# A nanobody against a four-helix bundle, mutation by mutation

The starting design was a nanobody that sat against the helices of its target, a four-helix bundle protein, using all three of its CDR loops.

Target sequence: MAKNDLSDRLLDLSAEVIQIVGRLRKTAAGRHIGNQLIRSGTSAGANYEEACAAESRADFIHKLQIVLKEVRECNYWLRLVAKTKLLPNNDRCLIALIQESMELTNIMAKSIVTAKRS

Starting nanobody: QVQLVESGGGMVQPGGSLRLSCAASGFDFFAYAMSWVRRAPGKGPEWVSVIYAVYGNTSYADSVEGRFTISRDNAKNTLYLQMNSLKPEDTALYYCAIVTIGKGGLTVRYWGQGTQVTVSS

The two are predicted to dock like this:
């Protein structure tokens, strides 16, 4: 759990998003939101791996901005799941994913600011 | 080089109070949800409380809700647990923990060494 453990956090987010999507109500809305949630949740981690292989500071910042966009979108879909009750509001995994995606959004935003200043 | 050092444990009579502290270093404290977990004699680990990084939302096990208060001071990199109305069943080794998302909600990524709390007459 060192300062550079973000790859693992984003991988764990991806894994738990996949699991939670399998538990959504099997309706047209559930399928649509589930597809969007999988795409955004898994793309955040994949793009962070690209950022870790960046060739310049400008490239790193650009790739982190993509990660930020994806994590923010993932958080939105999770909150929509709660609001539409595609899962119960007290589902522990849903609550944890909403909080984790919010925390990762904040971390990405701060990382981008830090990278721009150096 | 993550370090979590608990303190503030001790012996106390039923109905008493203790305040546990956890000094954290080696990671960006403000970016992680933090938890207290306890292990009673002969028992497995039991989650006690969690405090999230964003907005500082908290959650408690049913057995401690209303009696325990988790808090954090990001300026001091310190996690706290205020324990009031202590009962003999609260006797345990209390661990500070870094938690992240995992199967079933939250999982412990790092444990401290623990601080002993003993509640007895």
């Amino acid at each position: 759990m060192a300062k550079n453990d973000l790859s693992d956090r984003l991988l764990d987010l991806s894994a738990e998003v996949i699991q939670i999507v399998g538990r959504l109500r099997k309706t047209a809305a559930g399928r649509h939101i589930g597809n969007q949630l999988i795409r955004s949740g898994t793309s955040a981690g994949a793009n962070y791996e690209e950022a870790c292989a960046a060739e310049s500071r400008a490239d790193f910042i650009h790739k982190l901005q993509i990660v930020l966009k994806e994590v923010r979108e993932c958080n939105y879909w999770l909150r929509l799941v709660a609001k539409t009750k595609l899962l119960p509001n007290n589902d522990r995994c849903l609550i944890a994913l909403i909080q984790e995606s919010m925390e990762l959004t904040n971390i990405m935003a701060k990382s981008i600011v830090t990278a721009k200043r150096s | 080089q993550v370090q979590l050092v608990e303190s503030g444990g001790g012996m106390v009579q039923p109905g008493g109070s203790l305040r546990l502290s956890c000094a954290a270093s080696g990671f960006d404290f403000f970016a992680y949800a933090m938890s207290w977990v306890r292990r009673a004699p002969g028992k497995g680990p039991e989650w006690v409380s969690v405090i999230y990084a964003v907005y500082g939302n908290t959650s408690y096990a049913d057995s401690v809700e209303g009696r325990f208060t988790i808090s954090r001071d990001n300026a001091k990199n310190t996690l706290y647990l205020q324990m009031n109305s202590l009962k003999p069943e609260d006797t345990a080794l209390y661990y500070c923990a870094i938690v992240t998302i995992g199967k079933g909600g939250l999982t412990v990524r790092y444990w401290g060494q623990g601080t002993q709390v003993t509640v007895s007459s």

Numbering runs sequentially along each chain and follows no antibody scheme. In CDR1, Y32 rested on target R9, while A31 made a backbone hydrogen bond to R9 and touched target I107. In CDR2, residues Y52 to Y55 covered target Q99, M102 and E103. In CDR3, I101 nestled among target D12, E16, A96, L97 and E100, the K103 backbone bonded to target E16, and R109 formed a salt bridge with target D12.

All structures here were predicted, and every binding outcome was computed from them, not measured. Each candidate was made from, and compared with, the best design up to that point, called the parent.

## Contacts across the three loops

The first candidate combined Y32Q and V54N, and the modelled interaction got weaker. In the parent, Y32 lay against target R9, and V54 against target M102 and E103. Polar amides may be poor substitutes for those packing surfaces, but the candidate could not be placed reliably and neither mutation was tested alone.

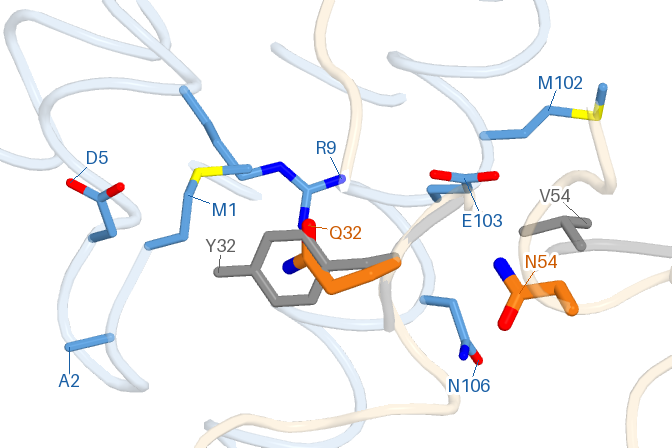
Y32Q and V54N laid onto the parent's pose, with old side chains in gray, new ones in orange and target residues, including R9, M102 and E103, in blue. Here and below, any dashes link polar atoms that lie close in one sampled model; the text follows the consensus of the predictions, so the two can differ.

Y110M left predicted affinity about the same, and the parent stayed. Neither tyrosine nor methionine kept up a contact with the target from this CDR3 position, so there was apparently little to lose.

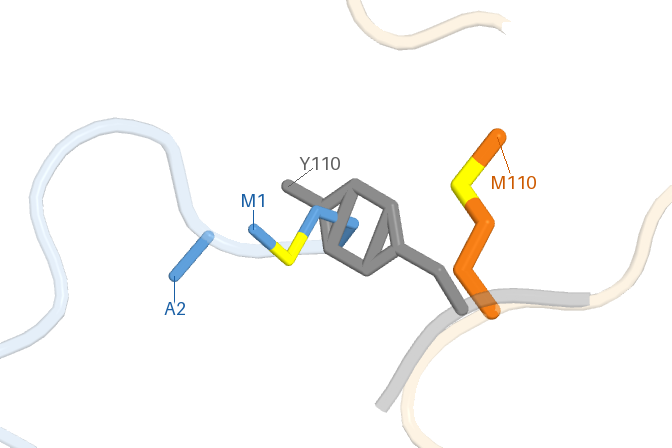
Y110M beside target M1 and A2.

Pairing I101R with Y110H decreased predicted affinity, and the model no longer settled on a binding arrangement. Since position 110 had just tolerated a change, I101R was the likelier cause. Despite the acidic target residues nearby, a long, charged arginine may fit badly where isoleucine met target A96 and L97.

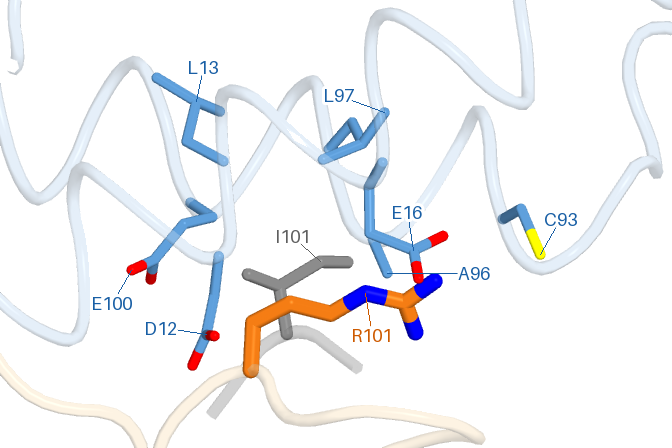
I101R among target D12, E16, A96, L97 and E100.

With K103G and R109K, the modelled interaction held roughly steady, and neither was kept. Glycine preserved the backbone hydrogen bond to target E16, which needs no side chain. K109 traded the salt bridge with target D12 for one with D5 and touched target M1, while binder I101 exchanged target L97 for L13.

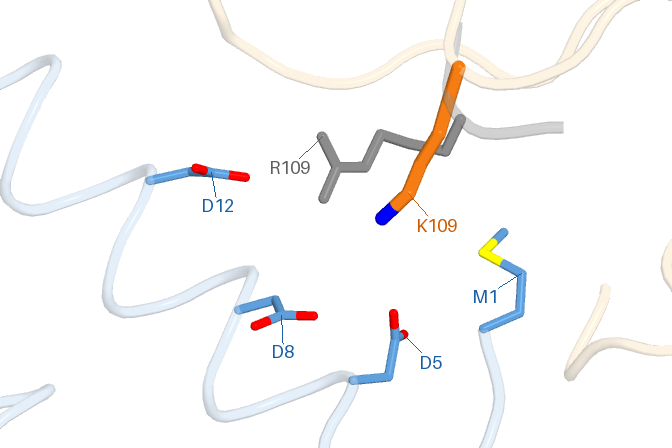
R109K with target M1, D5, D8 and D12.

L106F made no appreciable difference to predicted affinity and was set aside. Leucine had rested on target A96, which the larger ring only grazed. A salt bridge appeared between binder D28 and target K110, perhaps offsetting the looser packing.

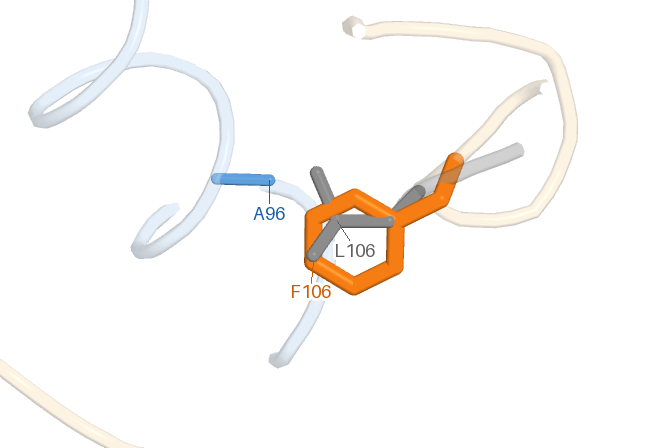
L106F next to target A96.

Y32M together with Y110F weakened the modelled interaction. No dependable pose emerged to show what became of the contact between binder position 32 and target R9. Both candidates lacking Y32 had now fallen behind, suggesting that an aromatic ring suits the target's arginine, though each carried a second mutation.

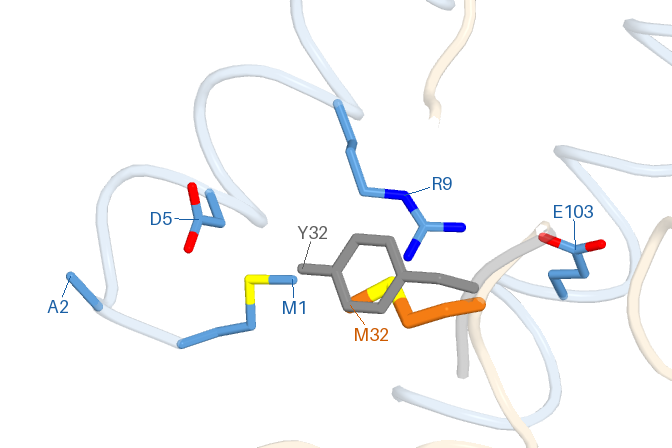
Y32M near target M1, D5, R9 and E103.

## Position 52 in CDR2 and the middle of CDR3

Y52W increased predicted affinity, and this candidate became the parent. Tyrosine had leaned on target Q99, whereas tryptophan reached A96 and E103 as well, and binder V54 gained a backbone hydrogen bond to E103. The broader ring probably helped by spanning successive turns of the helix.

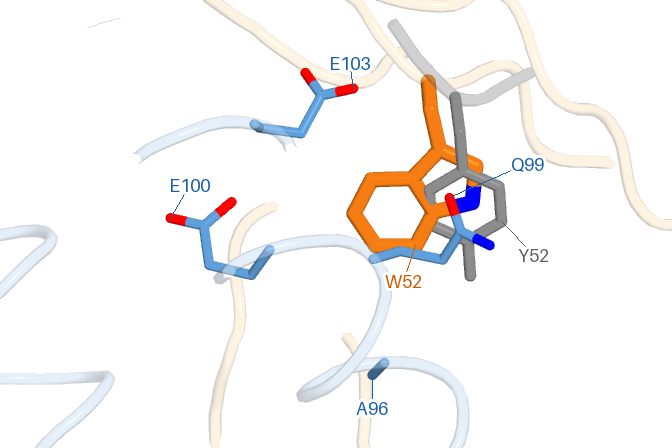
Y52W against target A96, Q99, E100 and E103.

Next came W52F with I101L, which gave a weaker modelled interaction. Phenylalanine kept target Q99 and E103 but lost A96, and leucine lost target L97. Also gone were the bond from binder V54 to target E103 and a salt bridge from binder R109 to target D5. Either mutation could have contributed.

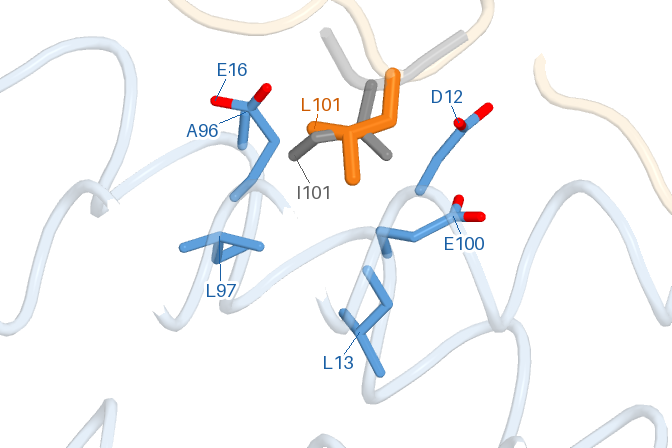
I101L among target D12, E16, A96, L97 and E100.

For F27Y plus I101N, predicted affinity fell sharply. Binder F27 had touched target M1, and I101 had filled the site around target A96 and L97. The candidate had no trustworthy pose, but a small polar asparagine seems ill suited to that partly hydrophobic site. F27Y may have added to the loss.

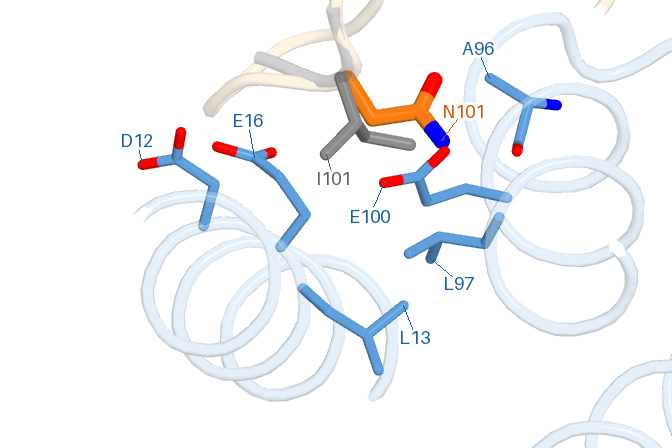
I101N laid onto the parent's pose, near target D12, E16, A96, L97 and E100.

W52F alone made the modelled interaction much weaker. Tryptophan's contacts with target A96, Q99 and E103 gave way to an uncertain placement, consistent with the larger ring mattering here. The contacts did not explain why the loss was milder when I101L came along.

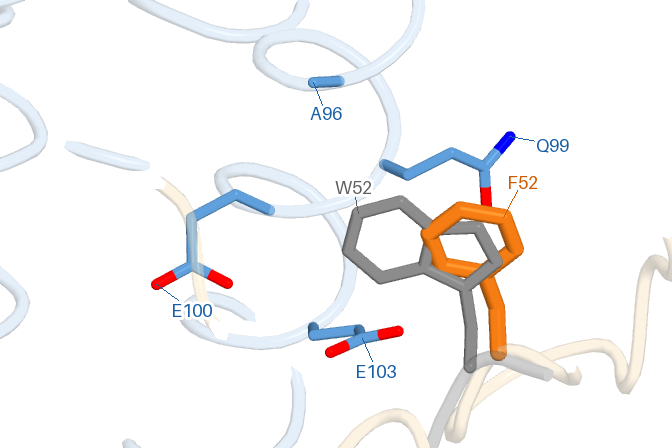
W52F beside target A96, Q99, E100 and E103.

I101R by itself caused a large decrease in predicted affinity. The model could not position the nanobody with confidence, and this time no other mutation shared the blame. Attraction to target D12, E16 and E100 apparently could not replace isoleucine's compact fit against A96 and L97.

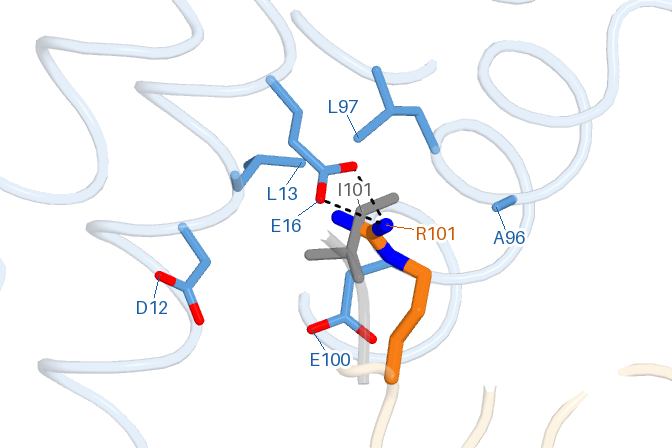
I101R with target D12, L13, E16, A96, L97 and E100.

With G102H, the modelled interaction weakened greatly. Glycine had only brushed target E16, yet the histidine candidate found no clear pose. The loop may need glycine's flexibility here, or lack room for a side chain.

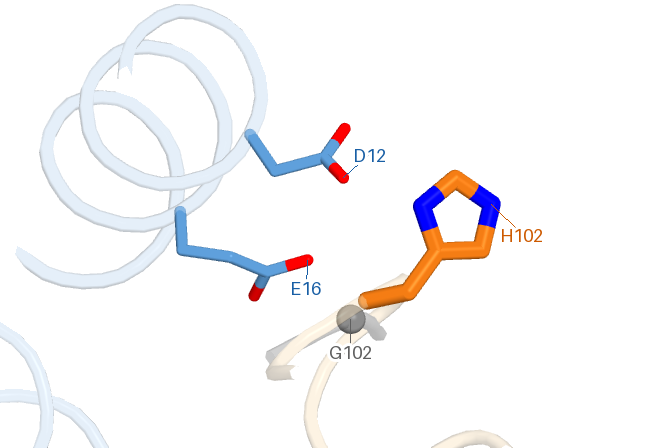
G102H near target D12 and E16.

The double mutation G102S and G105S lowered predicted affinity steeply. Binder G102 had skimmed target E16, and G105 had skimmed target R92, C93 and A96. Even small serines left the placement unresolved, which hints that loop shape depended on at least one of these glycines. The Y52W design remained the parent.

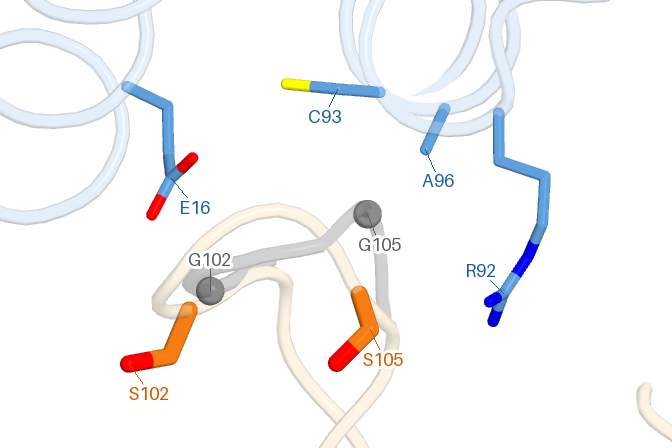
G102S and G105S with target E16, R92, C93 and A96.

## The target's acidic side chains

A53N and T107R together made the modelled interaction far stronger, and both were carried forward. N53 kept alanine's backbone hydrogen bond to target E103. Where T107 had made no lasting contact, R107 formed salt bridges with target D8 and D12.

Elsewhere, binder V54 gained contact with target M102, I101 with target L13, and R109 with target D8, while binder I98 lost target M1. Added positive charge facing an acidic patch is the most plausible explanation, although the two mutations were never separated.

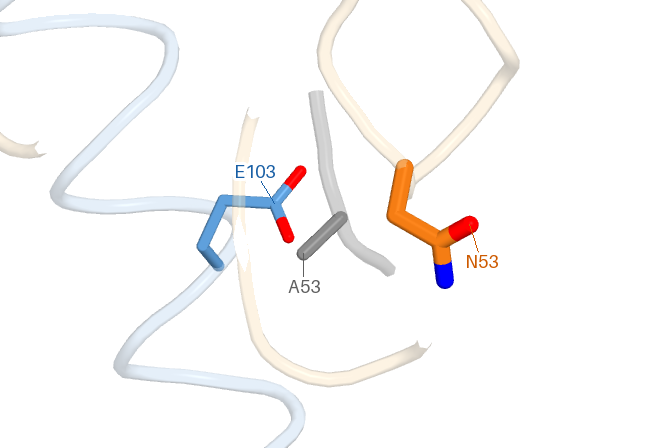
A53N beside target E103.

Predicted affinity decreased with K103Y. The backbone hydrogen bond to target E16 disappeared, leaving only glancing contact with E16 and Q19, and binder R109 lost target M1 and D8. Glycine had kept that hydrogen bond earlier, so the trouble was probably the bulky ring disturbing the loop more than the missing lysine.

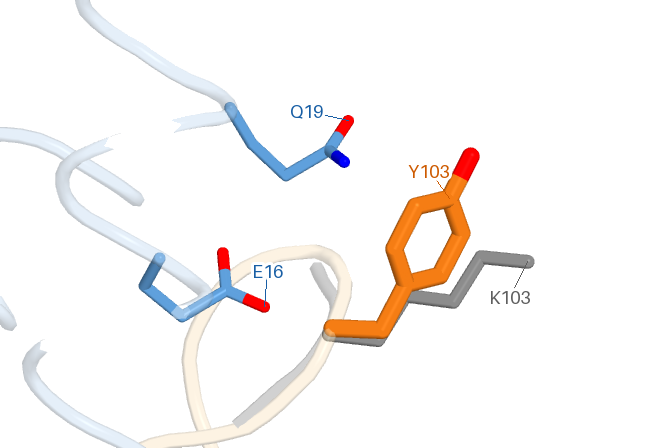
K103Y near target E16 and Q19.

## The CDR1 edge and the packing positions

Combining F27I with W52Q weakened the modelled interaction. Binder position 27 lost its faint contact with target M1. Q52 left tryptophan's place on target Q99 and E103 to lie against I95 and hydrogen bond to its backbone.

The nanobody shifted, bringing its F30, A31 and A33 onto target Q99, while A31 lost its bond to target R9 and Y32 lost target M1 and D5. The new contacts seemingly did not make up for the old ones.

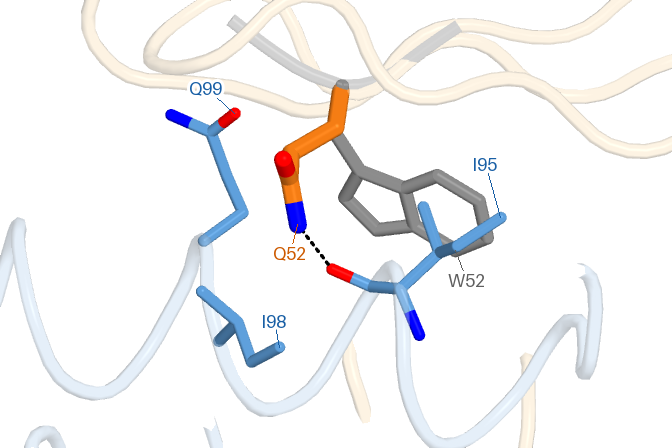
W52Q with target I95, I98 and Q99, the parent laid onto the new pose.

F30S with I101L increased predicted affinity, and both were kept. F30 had lightly touched target E103 and K110, and serine retained only the brush with K110. L101 held target L13, E16, A96, L97 and E100 but gave up D12, while binder R109 lost target M1 and D8.

These contacts did not explain the gain, and neither mutation can take sole credit. Leucine did reach target L97 here, unlike in its pairing with W52F, so its fit may depend on the rest of the design.

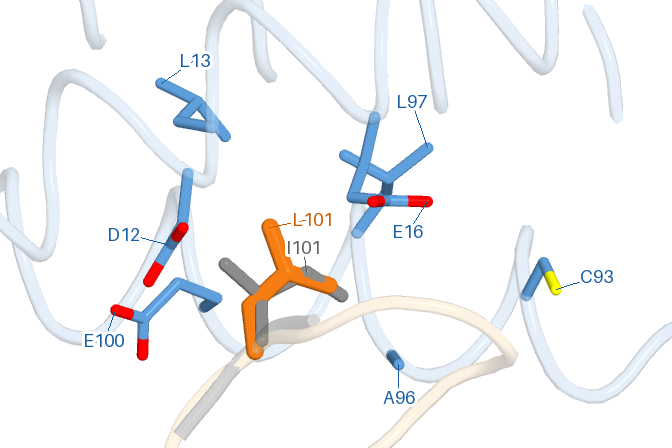
I101L among target L13, E16, A96, L97 and E100.

## The whole interface

The best design carried F30S, Y52W, A53N, I101L and T107R, and its modelled interaction was far stronger than that of the starting nanobody.

Final sequence: QVQLVESGGGMVQPGGSLRLSCAASGFDFSAYAMSWVRRAPGKGPEWVSVIWNVYGNTSYADSVEGRFTISRDNAKNTLYLQMNSLKPEDTALYYCAIVTLGKGGLRVRYWGQGTQVTVSS

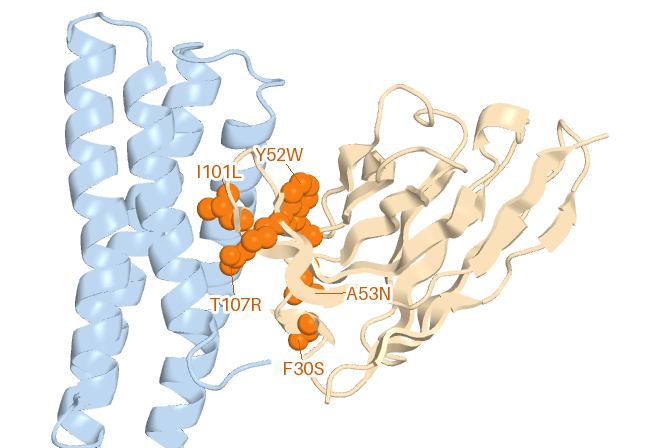
The final complex, with the target in pale blue, the binder in pale orange and side chains that differ from the start as orange spheres.

The predictions favored tryptophan at binder position 52, lying across target Q99 and E103, and a branched hydrophobic residue, isoleucine or leucine, at 101, against target L13, A96 and L97. They also favored designs with positive side chains at 107 and 109, facing the target's acidic D5, D8 and D12. Around these, the preferred designs kept Y32 against target R9, V54 against target M102, and backbone hydrogen bonds to target R9, E16 and E103.

The same predictions argued against arginine at binder position 101, phenylalanine at 52, tyrosine at 103 and replacing G102. With less certainty, because the mutations came in pairs, they also disfavored polar amides at 52, 54 and 101 and the loss of Y32 or G105.